Shaping a nanobody against the quinol monooxygenase YgiN

The surface our nanobody covers is part helix and part strand, with hydrophobic side chains lying among charged and polar ones. It belongs to the quinol monooxygenase YgiN from Bacillales. Every structure and every verdict on binding here comes from computation, and none has been checked by experiment.

Here is the target: MLTIIAKMIAKEGKEEETFQVLKKLIKPTQEEDGNILYNLHRQPDNPKAFFFYEVWASEEAFQAHTQSEHILRYREKMSDLLDEREVYPLSKID

And here is the starting nanobody: QVQLVESGGGLVQPGRSLRLSCAASGYFDSLLYQAWYRQAPGKQRELVASIFLGYSTKYADSVKGRFTISRDNGKNTVYLQMNSLKPEDTAVYYCNVDPERYWGQGTQVTVSS

The two are predicted to dock like this:
Amino acid sequence: MLTIIAKMIAKEGKEEETFQVLKKLIKPTQEEDGNILYNLHRQPDNPKAFFFYEVWASEEAFQAHTQSEHILRYREKMSDLLDEREVYPLSKID
Amino acid sequence: QVQLVESGGGLVQPGRSLRLSCAASGYFDSLLYQAWYRQAPGKQRELVASIFLGYSTKYADSVKGRFTISRDNGKNTVYLQMNSLKPEDTAVYYCNVDPERYWGQGTQVTVSS
Repeated sequence: MLTIIAKMIAKEGKEEETFQVLKKLIKPTQEEDGNILYNLHRQPDNPKAFFFYEVWASEEAFQAHTQSEHILRYREKMSDLLDEREVYPLSKID
Repeated sequence: QVQLVESGGGLVQPGRSLRLSCAASGYFDSLLYQAWYRQAPGKQRELVASIFLGYSTKYADSVKGRFTISRDNGKNTVYLQMNSLKPEDTAVYYCNVDPERYWGQGTQVTVSS
């Protein structure tokens, strides 16, 4: 099991366009083999900040996701929309 | 748009070490997949080592225990530490990144007495 938190900070004035682009990733990602969870979050007090909370069955499933058509299309737009993007691979501690 | 610059190649004697570097420039995002490939004269390009998410490593059988792939904290530079070099390691070494599959220009490693 692999947990991912992905942070995206939209450029000033790009907040709503960024939301619409990221929203389009949800359904295709949830249909991928090995996706367990894929939820988009927005910080209440920072409209530029978006977070994906993701759980994948395996590292291989996440790697295939990063090469999917919907992710590659998103990456083409990323430099126009975002000031910052970071991916945090995590292990659950319980 | 990612630009890749390899460095650290050279001529060394068998049993010595080299450290290759590949710097990605012009990018603010994390590189998720980074890899080293090599191509010897008359042979196909082959995977030497890969690192995914900065920690998940894979190695060709021929280099296991001798080579180590790693990434700096800034995530823009990937390294290949090559210990106990053999003549069979002679090749041009290329850096590759996910998802764009861009290739660097290559750096020559020659292991010879």

We number straight along each chain, without an antibody numbering scheme. At the outset, the binder's CDR1 lies over the target's Arg75, Met78, Arg85 and Val87, while CDR2 covers Glu59, Phe62, Gln63 and Pro89. CDR3 reaches the target's Gln67, and the framework's Lys75 pairs with its Glu86. Each variant is compared with the parent sequence, meaning the best design so far, and mutations are always in the binder.

We begin in CDR3 with Pro99→Leu, which is predicted to boost binding. The proline has no stable contact, whereas leucine packs against the target's Gln63 and Gln67, probably because it can reach the hydrocarbon portions of their side chains. CDR1 shifts too, with Ser30 gaining a hydrogen bond to the target's Arg75 and Asp29 losing its salt bridge there. Leu99 joins the parent sequence.

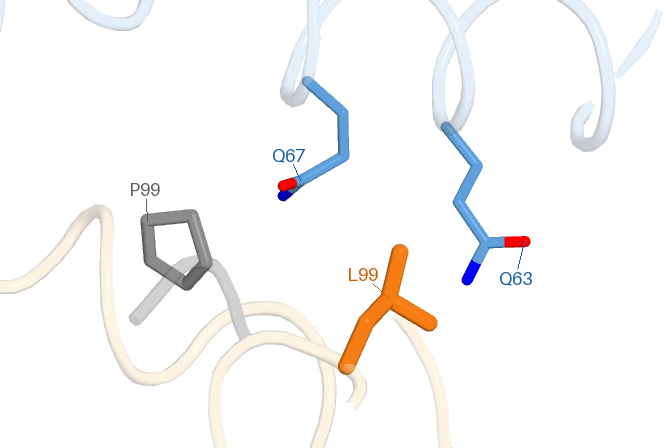
Pro99→Leu beside Gln63 and Gln67, with the old binder laid onto the new pose; in close-ups the old side chain is gray, the new one orange and the target's residues blue. The close-ups each come from a single predicted structure, whose polar contacts are dashed; the text counts only contacts that most of the models share.

Tyr33→Arg, in CDR1, is expected to hurt badly. Either residue only grazes the target's Gln63, so local contacts explain little. Elsewhere, Asp29 and Ser30 lose hold of the target's Arg75, and the framework salt bridge breaks. Perhaps the tyrosine helps support the binder's own shape.

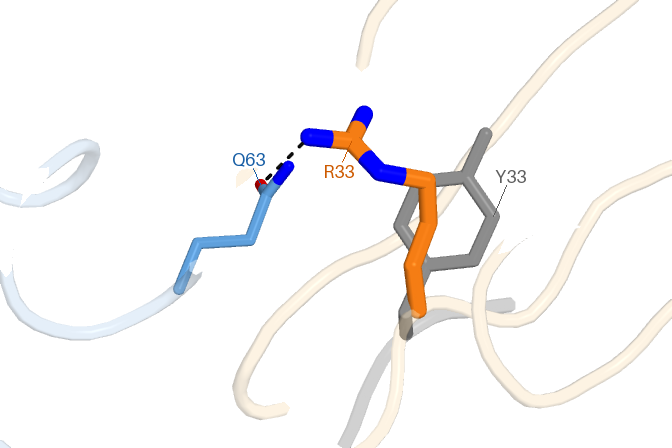
Tyr33→Arg with the target's Gln63.

Next we pair Tyr27→Thr in CDR1 with Phe52→Tyr in CDR2, and binding is predicted to diminish sharply. Tyr27 rests on the target's Ser79, while the shorter threonine merely brushes Arg75 and Met78. Tyr52 keeps the packing on Phe62 and Gln63, adding Glu59 and a hydrogen bond to the Gln63 backbone. Extra contacts evidently guarantee nothing, though we cannot say which mutation is responsible.

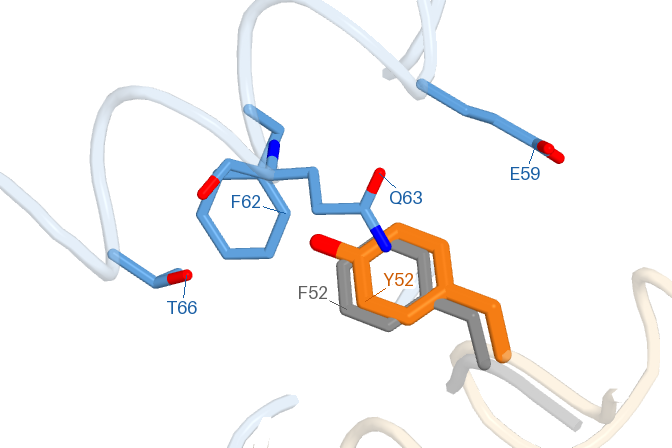
Phe52→Tyr among the target's Glu59, Phe62, Gln63 and Thr66.

Phe28→Lys together with Phe52→Ile is expected to hurt a great deal. In the parent sequence, Phe28 lies along the target's strand from Arg85 to Val87, and Phe52 sits on Phe62 and Gln63. The variant cannot be placed reliably on the target. Losing both rings, or bringing a positive charge near Arg85, could account for that.

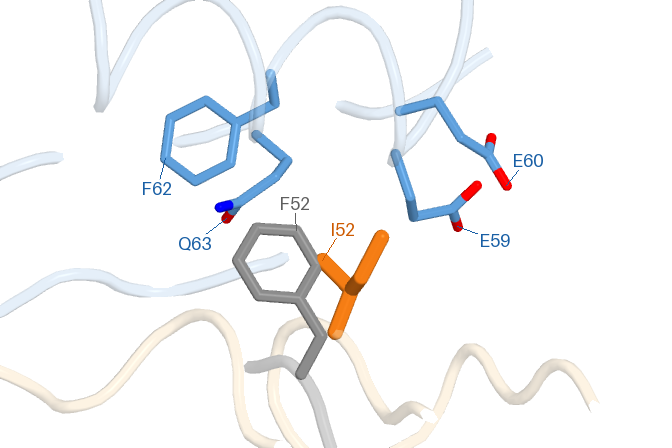
Phe52→Ile near the target's Glu59, Glu60, Phe62 and Gln63.

With Phe28→Trp on its own, the prediction is a boost in binding. The side chain keeps the target's Arg85 but trades Glu86 and Val87 for Met78, Leu82 and Glu84. The broader ring plausibly covers the hydrophobic surface between helix and strand well, outweighing the loss of Ser30's hydrogen bond. We carry Trp28 forward.

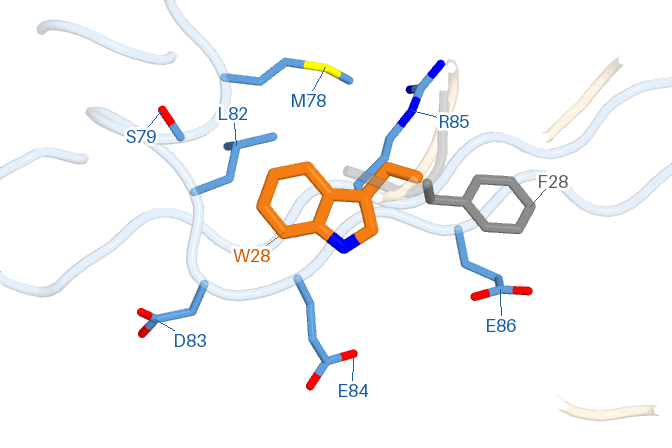
Phe28→Trp with the target's Met78, Leu82, Glu84 and Arg85.

Back in CDR3, Arg101→Leu is predicted to diminish binding greatly. The arginine sits close to the target's Arg75, which looks unfavorable, but it also hydrogen bonds to Gln67. Leucine finds no lasting contact, and the binder's Asp98 loses its own bond to Gln67. Those polar links seem to be worth more than relief from the like charge.

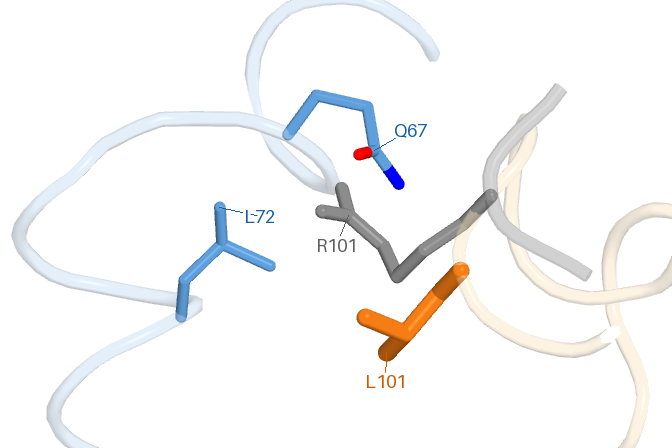
Arg101→Leu beside the target's Gln67 and Leu72.

Trp28→Asn is expected to hurt. The tryptophan's packing on the target's Met78, Leu82, Glu84 and Arg85 disappears, and asparagine holds on to nothing consistently. A small polar group presumably cannot stand in for a large ring here.

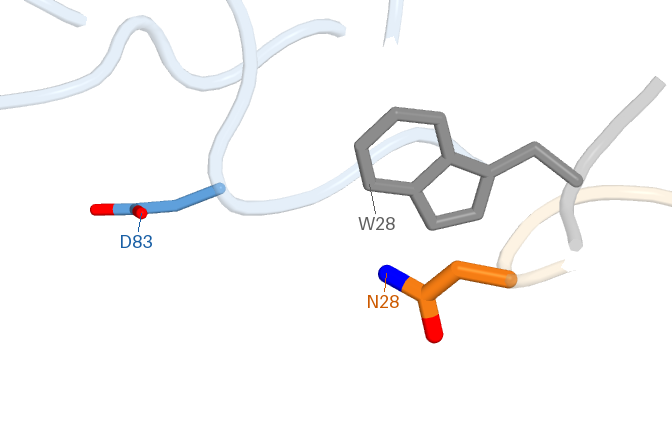
Trp28→Asn near the target's Asp83, with the old binder laid onto the new pose.

Now take Phe52→Leu and Tyr55→Asp, both in CDR2, which together are predicted to diminish binding severely. Phe52 normally covers the target's Phe62 and Gln63, while Tyr55 packs on Glu59 and Pro89 and hydrogen bonds to Glu59. No trustworthy pose emerges for the variant. It removes two rings and puts an acid where Glu59 could repel it, and we cannot separate those effects.

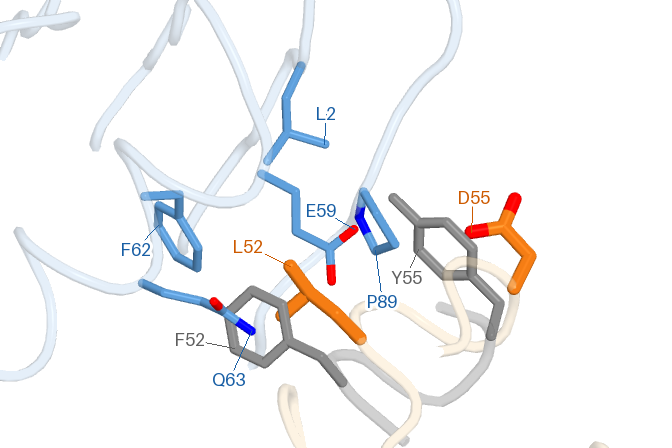
Phe52→Leu and Tyr55→Asp with the target's Glu59, Phe62, Gln63 and Pro89.

Changing that tyrosine alone, Tyr55→His, is expected to hurt substantially. Histidine preserves the hydrogen bond to the target's Glu59 but loses the packing against Glu59 and Pro89. The bond by itself appears insufficient.

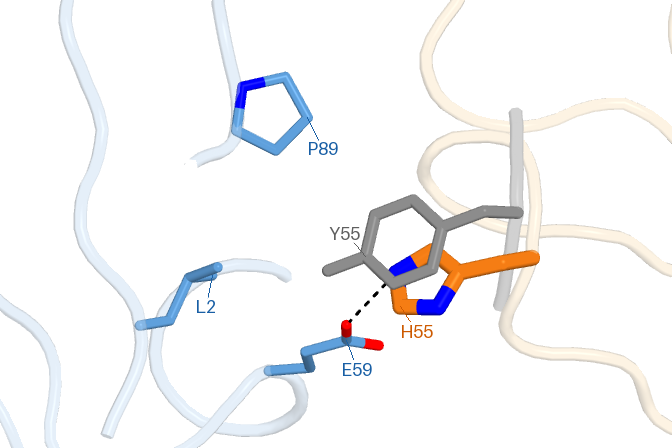
Tyr55→His among the target's Leu2, Glu59 and Pro89.

For Tyr55→Ile, we predict a steep fall in binding. Isoleucine still touches the target's Pro89, but it neither packs on Glu59 nor bonds to it. A branched hydrophobic side chain seems unable to span what the flat ring does.

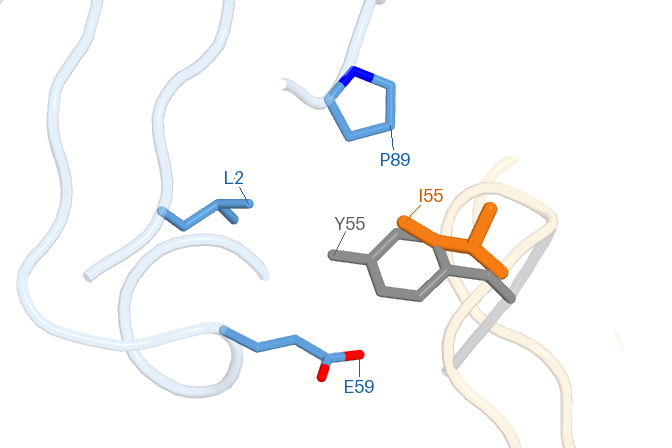
Tyr55→Ile among the target's Leu2, Glu59 and Pro89.

Combining Leu32→Arg in CDR1 with Asp98→Ser in CDR3 is expected to hurt heavily. In the parent sequence, Leu32 rests on the target's Val87, and Asp98 hydrogen bonds to Gln67 and forms a salt bridge with Arg75. The variant's position on the target is too uncertain to read contacts from. A charge at a hydrophobic spot and the loss of an ion pair are both plausible causes.

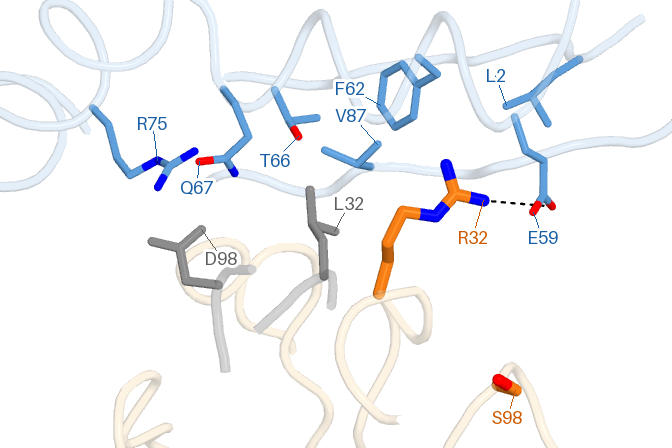
Leu32→Arg and Asp98→Ser with the target's Phe62, Gln67, Arg75 and Val87.

Tyr55→Phe is predicted to leave binding about the same. Without the hydroxyl, the hydrogen bond to the target's Glu59 goes, yet the ring still packs on Glu59 and Pro89. Set beside histidine and isoleucine, this suggests that packing on both residues is what counts. The parent sequence keeps Tyr55.

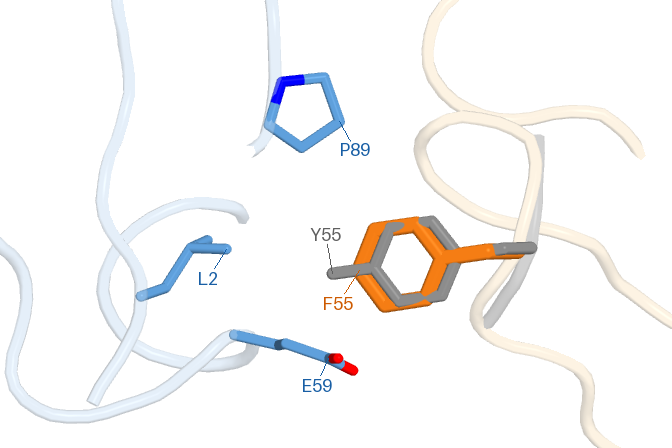
Tyr55→Phe among the target's Leu2, Glu59 and Pro89.

In CDR1, Asp29→Trp is predicted to diminish binding. The aspartate packs on the target's Arg75 and Met78 and forms a salt bridge with Arg85, while tryptophan only skims Arg75. The variant apparently gives up an ion pair and gets little back.

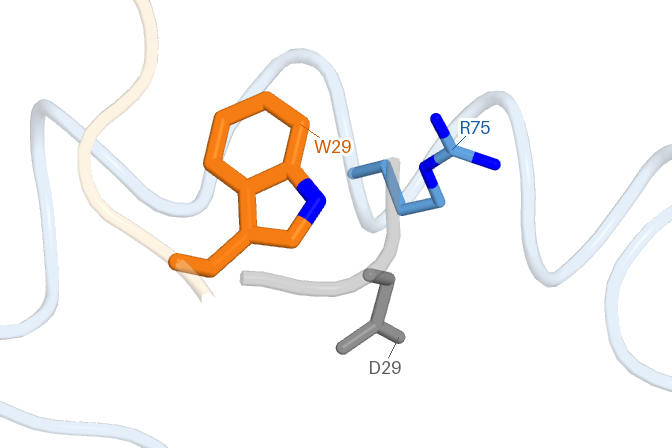
Asp29→Trp beside the target's Arg75, with the old binder laid onto the new pose.

Arg101→Asn is expected to hurt considerably. Although polar, asparagine hardly reaches the target's Gln67, and the arginine's hydrogen bond is lost. Contacts rearrange in CDR1 as well, with Trp28 slipping off Glu84 and Arg85. Taken with the leucine result, this implies that position 101 needs both length and a hydrogen bond donor.

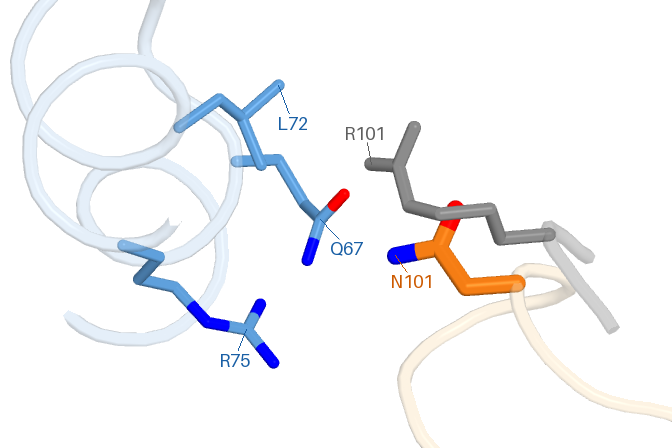
Arg101→Asn with the target's Gln67, Leu72 and Arg75.

The neighboring mutations Asp29→Phe and Ser30→Asp are together expected to help. Phe29 packs on the target's Arg75 and hydrogen bonds to Arg85 through its own backbone. Where Ser30 only brushed Arg75, Asp30 packs on Arg85 and Val87 and takes over the salt bridge to Arg85. Trp28 leaves Met78, Leu82 and Glu84, while Leu32 gains Phe62 and Phe52 gains Glu59. Moving the acid along may let the loop keep its ion pair while gaining a ring, but neither mutation is tested alone. Both enter the parent sequence.

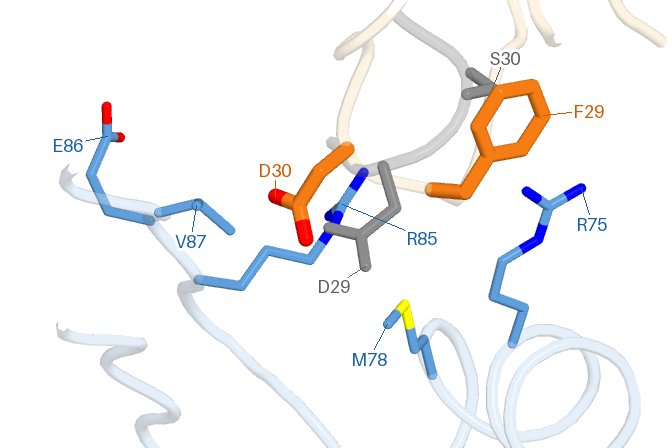
Asp29→Phe and Ser30→Asp with the target's Arg75, Met78, Arg85 and Val87.

Leu32→Pro is predicted to diminish binding drastically. Leucine bridges the target's Phe62 and Val87, whereas proline meets only Thr66, and Phe29 comes away from Arg75. Proline probably leaves the hydrophobic patch uncovered, and its rigid backbone may also distort CDR1.

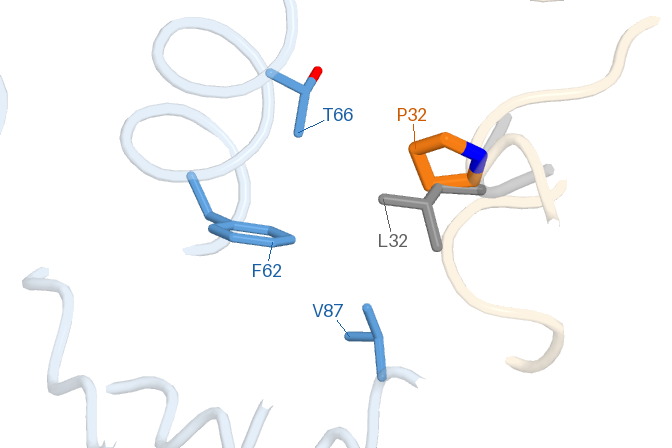
Leu32→Pro among the target's Phe62, Thr66 and Val87.

Leu99→His is expected to hurt. Both side chains pack on the target's Gln63 and Gln67, so those contacts do not explain the difference. Elsewhere, Asp30 loses the target's Val87, Phe52 loses Glu59 and Arg101 loses Leu72, hinting that the whole binder sits less snugly.

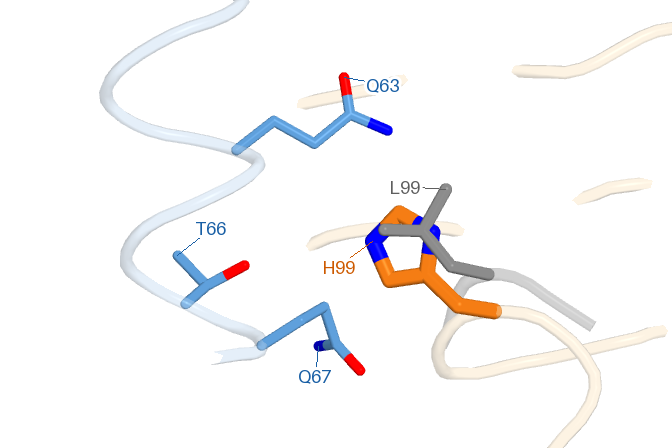
Leu99→His with the target's Gln63, Thr66 and Gln67.

The best design overall therefore carries Phe28→Trp, Asp29→Phe, Ser30→Asp and Pro99→Leu. It is predicted to bind far better than the starting nanobody, and its interface is modelled with confidence.

Its sequence is: QVQLVESGGGLVQPGRSLRLSCAASGYWFDLLYQAWYRQAPGKQRELVASIFLGYSTKYADSVKGRFTISRDNGKNTVYLQMNSLKPEDTAVYYCNVDLERYWGQGTQVTVSS

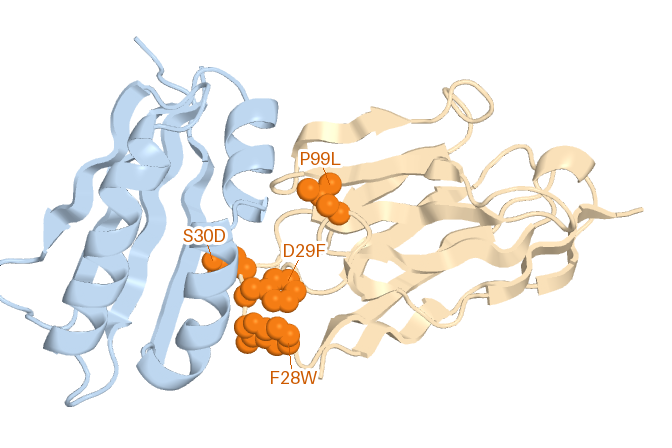
The whole final complex, with the target pale blue, the binder pale orange and the side chains that differ from the start as orange spheres.

So what does this target want from a binder? Around its Arg75 and Arg85, the predictions favor an aromatic and acidic CDR1: tryptophan at 28, and phenylalanine at 29 paired with aspartate at 30. In the final model, Trp28 hydrogen bonds to the backbone of Arg75 and, through its own backbone, to Arg85, so its role goes beyond the packing it first showed.

Across the target's Glu59, Phe62, Val87 and Pro89, they favor hydrophobic cover, with leucine at 32 and tyrosine or phenylalanine at 55. Phe52 is worth keeping, although it is never changed alone. Near the target's Gln63 and Gln67, they favor leucine at 99 and the long, hydrogen-bonding arginine at 101, alongside Asp98, which pairs with Arg75. The binder's Leu53, Ser56 and Lys75 also make contact but remain untested.

The predictions argue against shortening Arg101, giving up the six-membered ring at 55, or dropping the acid that faces the target's Arg85. They also disfavor asparagine at 28, proline at 32, histidine at 99 and arginine at 33, where the tyrosine appears to matter despite scarcely meeting the target.